Side chains at the interface of a minibinder and type III pantothenate kinase

The binder covers a mostly helical surface of type III pantothenate kinase, where nonpolar side chains lie among charged and polar ones, bordered by a loop and a strand.

Target sequence: MNLLIDMGNTRLKWAIESNLDIVPGKPIDNAKINRSALIQLWRDMASPNQLAISCVGTSQLFDLVVVTVNEIWPRITVIRVLSKAQGFGVINAYREPEKLGVDRWLSLIAGYDRYRKALCIVGCGTAITLDRVDASGRHLGGLISPGLRLMKEALALNTENLGLNEIPYPFGLATFTDAAIYNGVLSAACGFIEHALKSQPDAPQLLLTGGDAETISAHLSMPAIIDPDLVFRGLSLTLRKQS

Starting binder, 66 residues: GYKERMRSYIRGTEAALRRAEARGADDLMLELTEALLYLLKRWYNAPEEISPNPDLVDFIYKVINY

Every structure and binding effect here is a computed estimate, and none has been measured.

The binder meets the target with its second and third helices and the loop between them. Each mutant changes the template, meaning the best binder so far, and is compared with it.

Is Leu36Pro/Phe59Trp worse at binding than the starting template? Result: yes, it is predicted to be worse. Binder Leu36 in helix 2 grazes target Val67, while binder Phe59 in helix 3 rests on target Asp63 and Val67. The mutant cannot be placed reliably. Proline may disrupt the helix, or tryptophan may be too bulky.

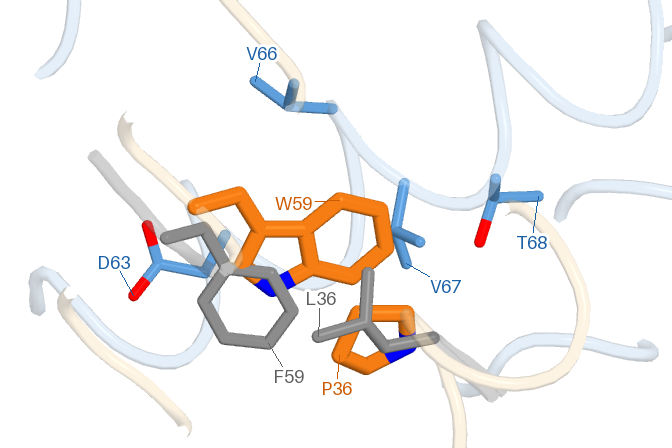
Leu36Pro/Phe59Trp laid onto the template's pose, with old side chains gray, new ones orange, and target Asp63, Val66, Val67 and Thr68 blue. Each close-up shows one of several predicted models, with close polar atoms joined by dashes; the discussion ignores those that don't recur across predictions.

How does Phe59Tyr affect binding? Result: unfavorably, as predicted binding suffers. One added hydroxyl leaves the binder without a dependable pose, suggesting that the site over target Asp63 and Val67 accommodates a longer, more polar ring poorly.

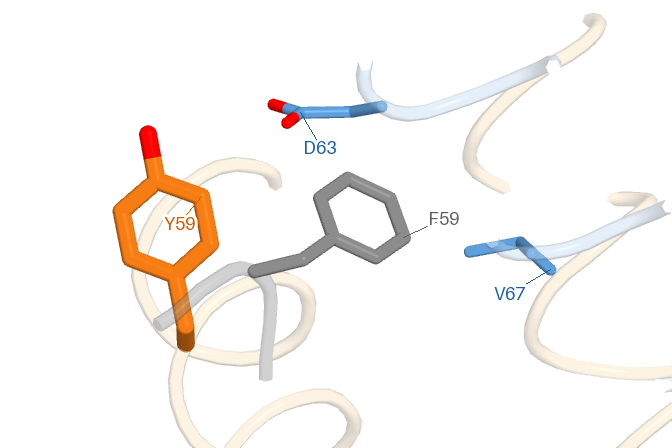
Phe59Tyr beside target Asp63 and Val67.

What is the binding outcome of Arg42Pro/Phe59Val? Result: greatly improved predicted binding, and this becomes the template. Valine keeps the contacts with target Asp63 and Val67, while proline in helix 2 gives up a faint touch on target Glu71. That helix gains packing against target Arg35, Leu61 and Leu64. A smaller residue 59 may let the binder settle better, though neither change is tested alone.

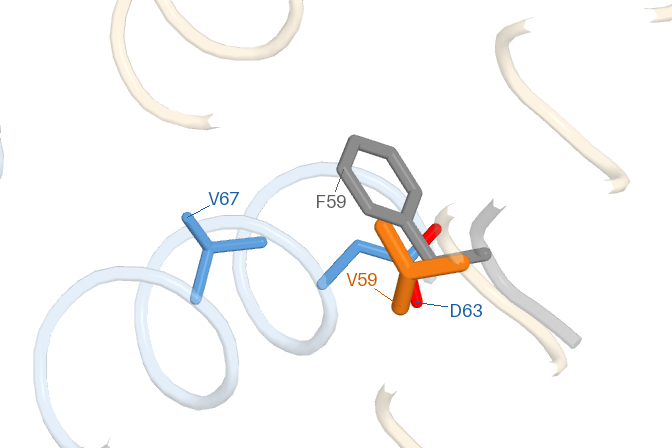
Phe59Val with target Asp63 and Val67.

Where does Trp43Tyr stand relative to the template? Result: far behind in predicted binding. The helix 2 tryptophan lies against target Asn70 and Pro74, whereas tyrosine finds no lasting contact. The pose shifts, and binder Glu48 loses its salt bridge to target Arg75. The broad ring seems to steady this template.

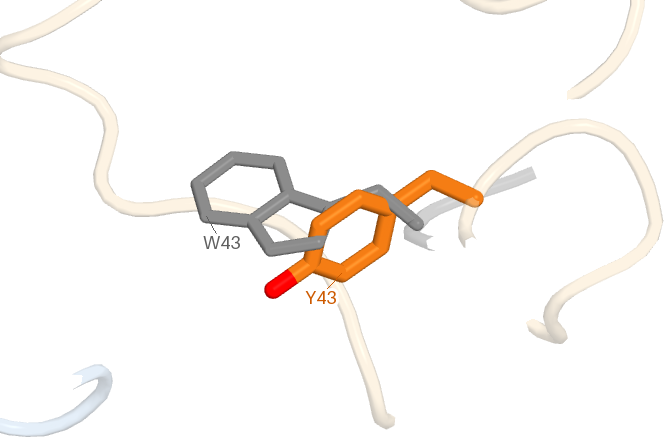
Trp43Tyr, with the old binder laid onto the new pose.

Would Glu31Leu/Ala35His/Asp55Thr outcompete the template? Result: no, it is expected to lose heavily. In helix 2, leucine forfeits glutamate's packing and its hydrogen bond to the backbone of target Arg35. Histidine adds hydrogen bonds to target Arg35 and Glu71, and threonine in helix 3 adds one to the backbone of target Val78. The lost glutamate, or crowding by histidine, may outweigh these additions.

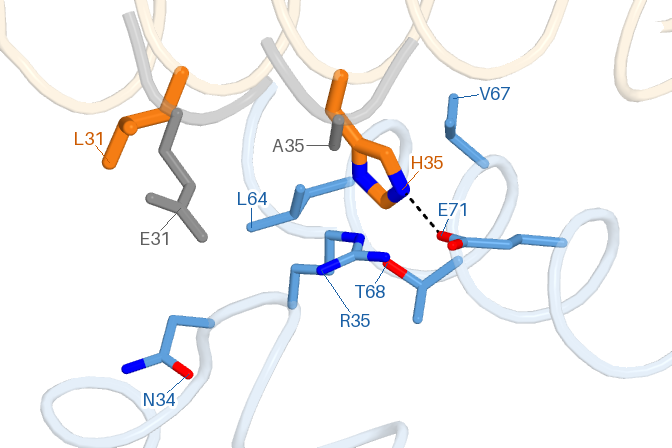
Ala35His and Glu31Leu among target Asn34, Arg35, Leu64 and Glu71.

Gain, loss or no change from Ser51Glu/Tyr61Glu/Lys62Arg? Result: a predicted gain, and all three are carried forward. Binder positions 51 in the loop and 61 in helix 3 have no stable target contact before or after, and arginine keeps lysine's salt bridge to target Asp63. Packing grows elsewhere, but binder Asn53 loses hydrogen bonds to the target backbone. The contacts offer no clear explanation.

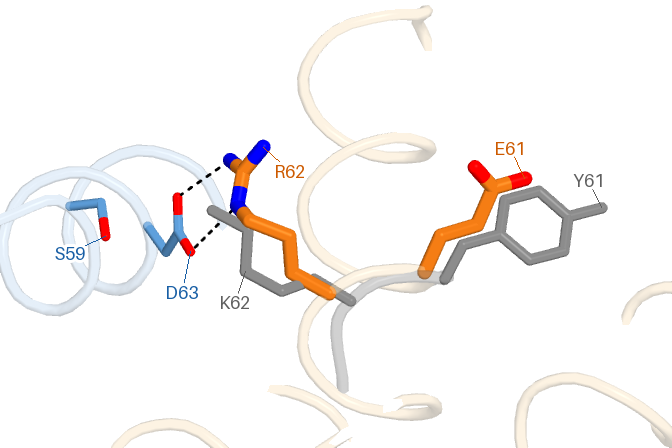
Lys62Arg and Tyr61Glu with target Ser59 and Asp63.

Does Asp26Ser/Leu28Val/Trp43Phe bind less well than the template? Result: yes, far less well in the prediction. Binder loop position 26 still brushes target Gln60, and position 28 in helix 2 still meets target Gln60 and Leu61. Phenylalanine keeps target Pro74 but loses target Asn70, making the smaller ring a plausible, unproven cause.

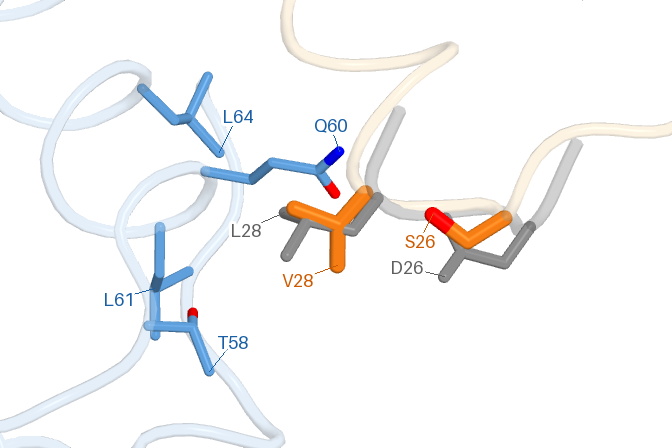
Leu28Val and Asp26Ser near target Gln60, Leu61 and Leu64.

What effect does Glu31Arg/Leu32Arg/Leu39His have on binding? Result: a strongly unfavorable one is predicted. These helix 2 positions cover target Asp63, Leu64, Val67, Asn70 and Glu71 in the template, but the mutant's placement is uncertain. Replacing both leucines with polar residues probably spoils packing, and the charge reversal near target Arg35 may add repulsion.

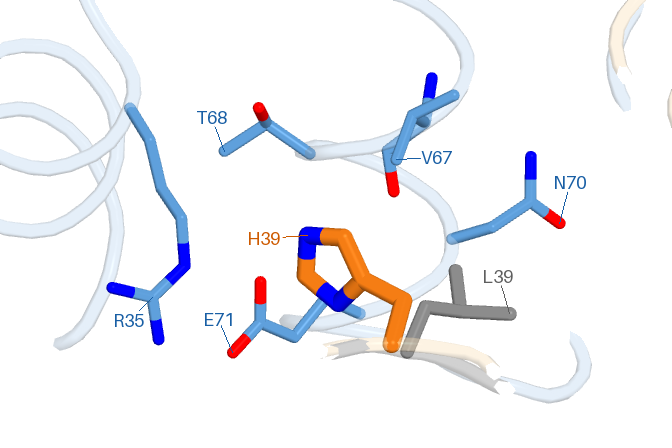
Leu39His laid onto the template's pose, near target Val67, Asn70 and Glu71.

How does binding fare with Asp55Val? Result: it is predicted to improve, and the template takes this change. Aspartate leans only on target Val78, while valine also reaches target Phe62 and Val66. This nonpolar patch presumably prefers a hydrocarbon to a carboxylate, which is costly to remove from water.

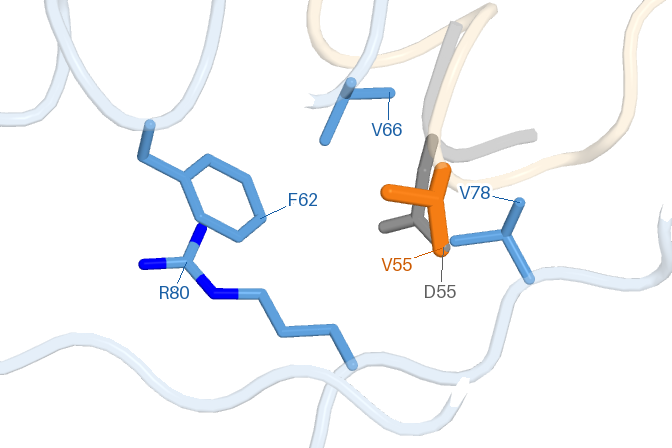
Asp55Val with target Phe62, Val66, Val78 and Arg80.

Where does Ala35Met/Ile50Trp rank against the template? Result: far behind in modelled binding. Methionine presses on target Arg35, Leu64 and Val67, which alanine only skims, and the loop tryptophan extends from target Pro74 to Arg75. Binder Glu31 and Leu32 each lose some packing, so the added bulk may disturb the surrounding fit.

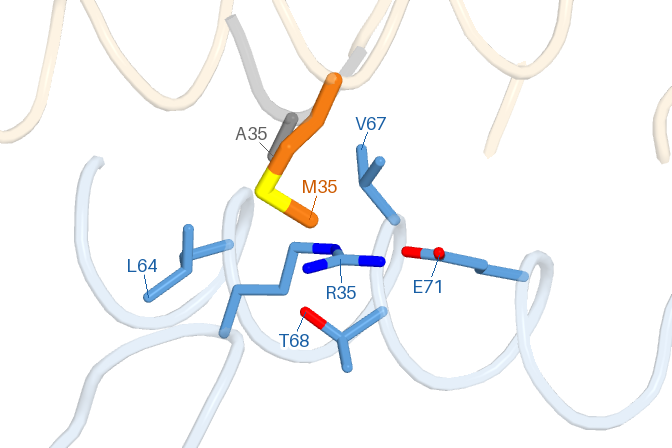
Ala35Met among target Arg35, Leu64, Val67 and Thr68.

Would Leu39Tyr/Ile50Asp beat the template to the target? Result: no, it is predicted to lose by a wide margin. Tyrosine drops leucine's contact with target Val67, and aspartate trades packing on target Pro74 for a salt bridge to target Arg75. Binder Trp43 also leaves target Asn70. The charge pair apparently cannot repay the lost packing.

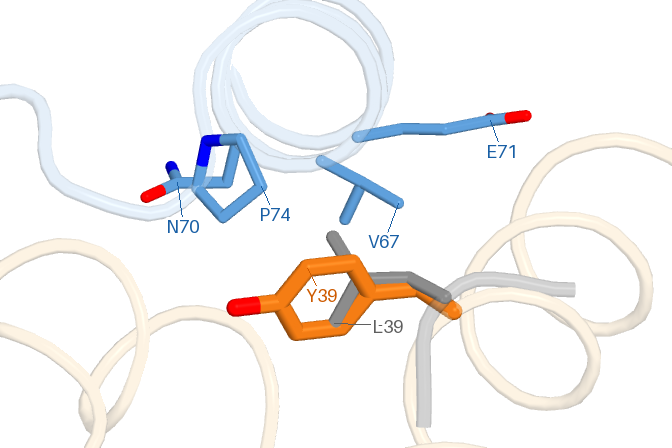
Leu39Tyr with target Val67, Asn70, Glu71 and Pro74.

Gain, loss or no change from Leu36Tyr/Tyr38Thr/Asn53Ser? Result: a large predicted loss. In binder helix 2, Tyr36 keeps contact with target Val67, but Thr38 hardly reaches target Arg35, where tyrosine rested. In the loop, serine loses asparagine's hydrogen bond to target Asn70. Any of the three could contribute.

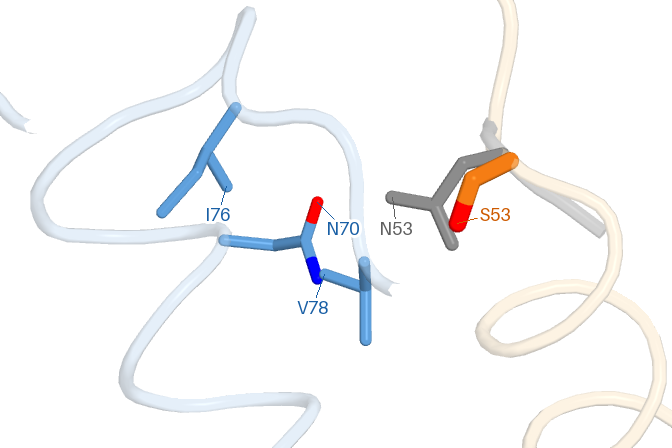
Asn53Ser near target Asn70, Ile76 and Val78.

Is Leu36Phe a weaker binder than the template? Result: yes, it is computed to be weaker. Both side chains sit against target Val67, but binder Leu32 loses target Gln60. An aromatic ring here may nudge helix 2 out of its preferred fit.

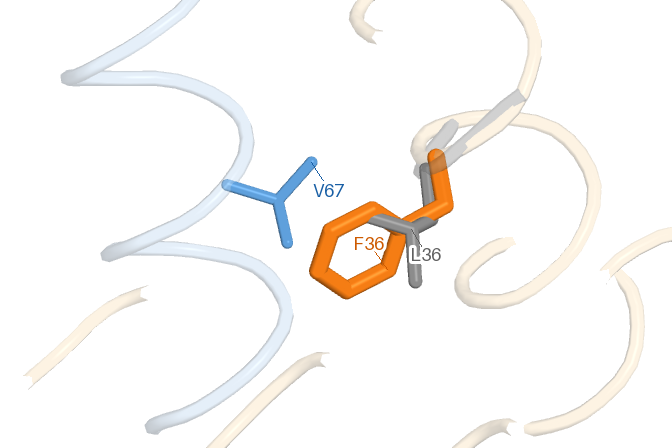
Leu36Phe beside target Val67.

What does Leu56Phe do to binding? Result: the predicted effect is neutral, so the template stays. This helix 3 position keeps target Val67 and Asn70 and adds target Val66, while binder Tyr38 and Leu39 lose contacts. The gains and losses may cancel.

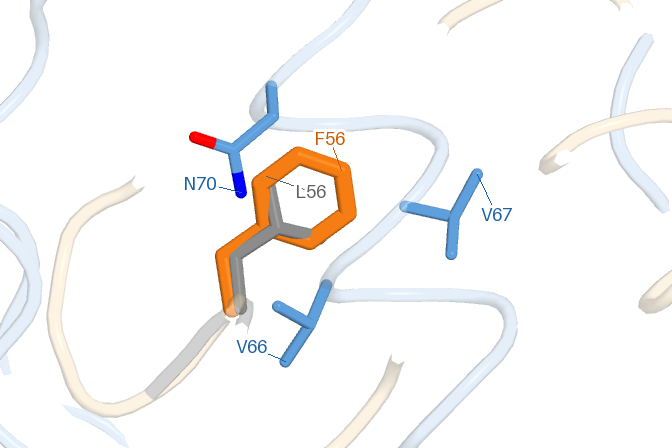
Leu56Phe with target Val66, Val67 and Asn70.

What is the outcome of Leu28Asn? Result: essentially unchanged predicted binding, and leucine stays. Its packing against target Gln60 and Leu61 dwindles to a light touch on the glutamine, suggesting that those contacts contribute little.

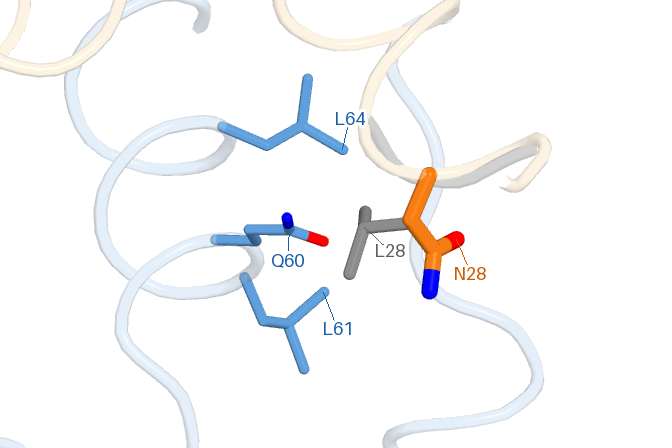
Leu28Asn near target Gln60, Leu61 and Leu64.

Where does Tyr38Arg/Trp43Tyr/Val59Ala stand? Result: about level in predicted binding, leaving the template in place. Arginine still lies against target Arg35 despite their like charges, and alanine keeps target Asp63 but loses target Val66. Binder Tyr43 now hydrogen-bonds to the backbone of target Pro74, which may help explain why it is tolerated here but was costly alone in an earlier template.

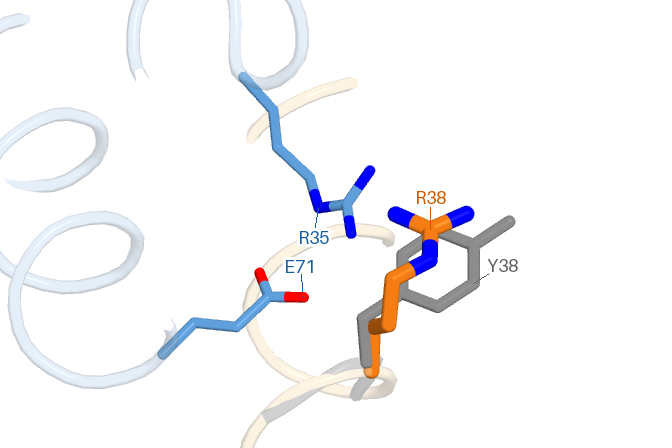
Tyr38Arg with target Arg35 and Glu71.

Would Ala35Ser/Tyr66Phe outcompete the template? Result: probably not, as they are predicted to be evenly matched, and neither change is kept. Serine, like alanine, skims target Arg35, Leu64 and Val67. At the binder's end, phenylalanine just reaches target Gln60, where tyrosine had no persistent contact.

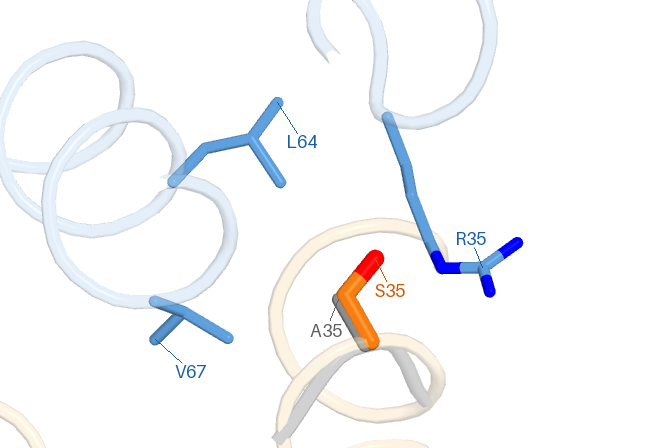
Ala35Ser near target Arg35, Leu64 and Val67.

The best design overall carries Arg42Pro/Ser51Glu/Asp55Val/Phe59Val/Tyr61Glu/Lys62Arg and is predicted to bind far better than the start, with a confidently modelled interface.

Final sequence: GYKERMRSYIRGTEAALRRAEARGADDLMLELTEALLYLLKPWYNAPEEIEPNPVLVDVIERVINY

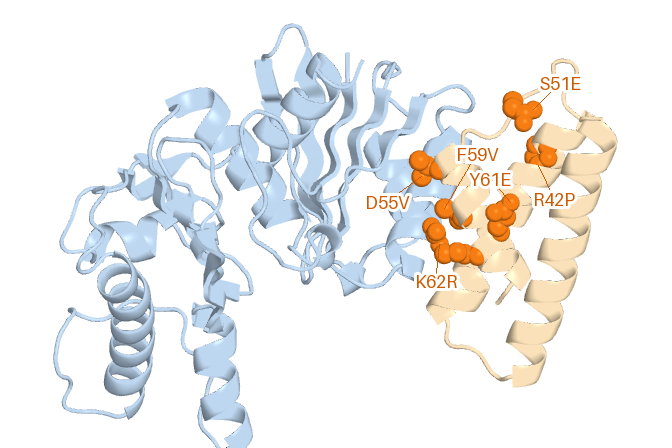
The final complex, with the target pale blue, the binder pale orange and side chains that differ from the start as orange spheres.

What, then, does this target want? The predictions favor compact nonpolar side chains on binder helix 3: Val55 against target Phe62, Val66 and Val78, and Val59 against target Asp63 and Val66. A positive residue at binder position 62 pairs with target Asp63. On binder helix 2, they favor leucines at 32, 36 and 39 along the target helix, Glu31 bonding to the backbone of target Arg35, a small residue at 35, and Trp43 across target Asn70 and Pro74. In the binder loop, they favor Ile50 for packing and Asn53 for hydrogen bonding. Many of these preferences are inferred from changes made together.

The predictions argue against aromatic rings at binder positions 36 and 59, bulk at 35, and polar replacements for the leucines at 32 and 39. Shrinking Trp43 is risky, though context matters, while positions 28 and 56 appear more forgiving.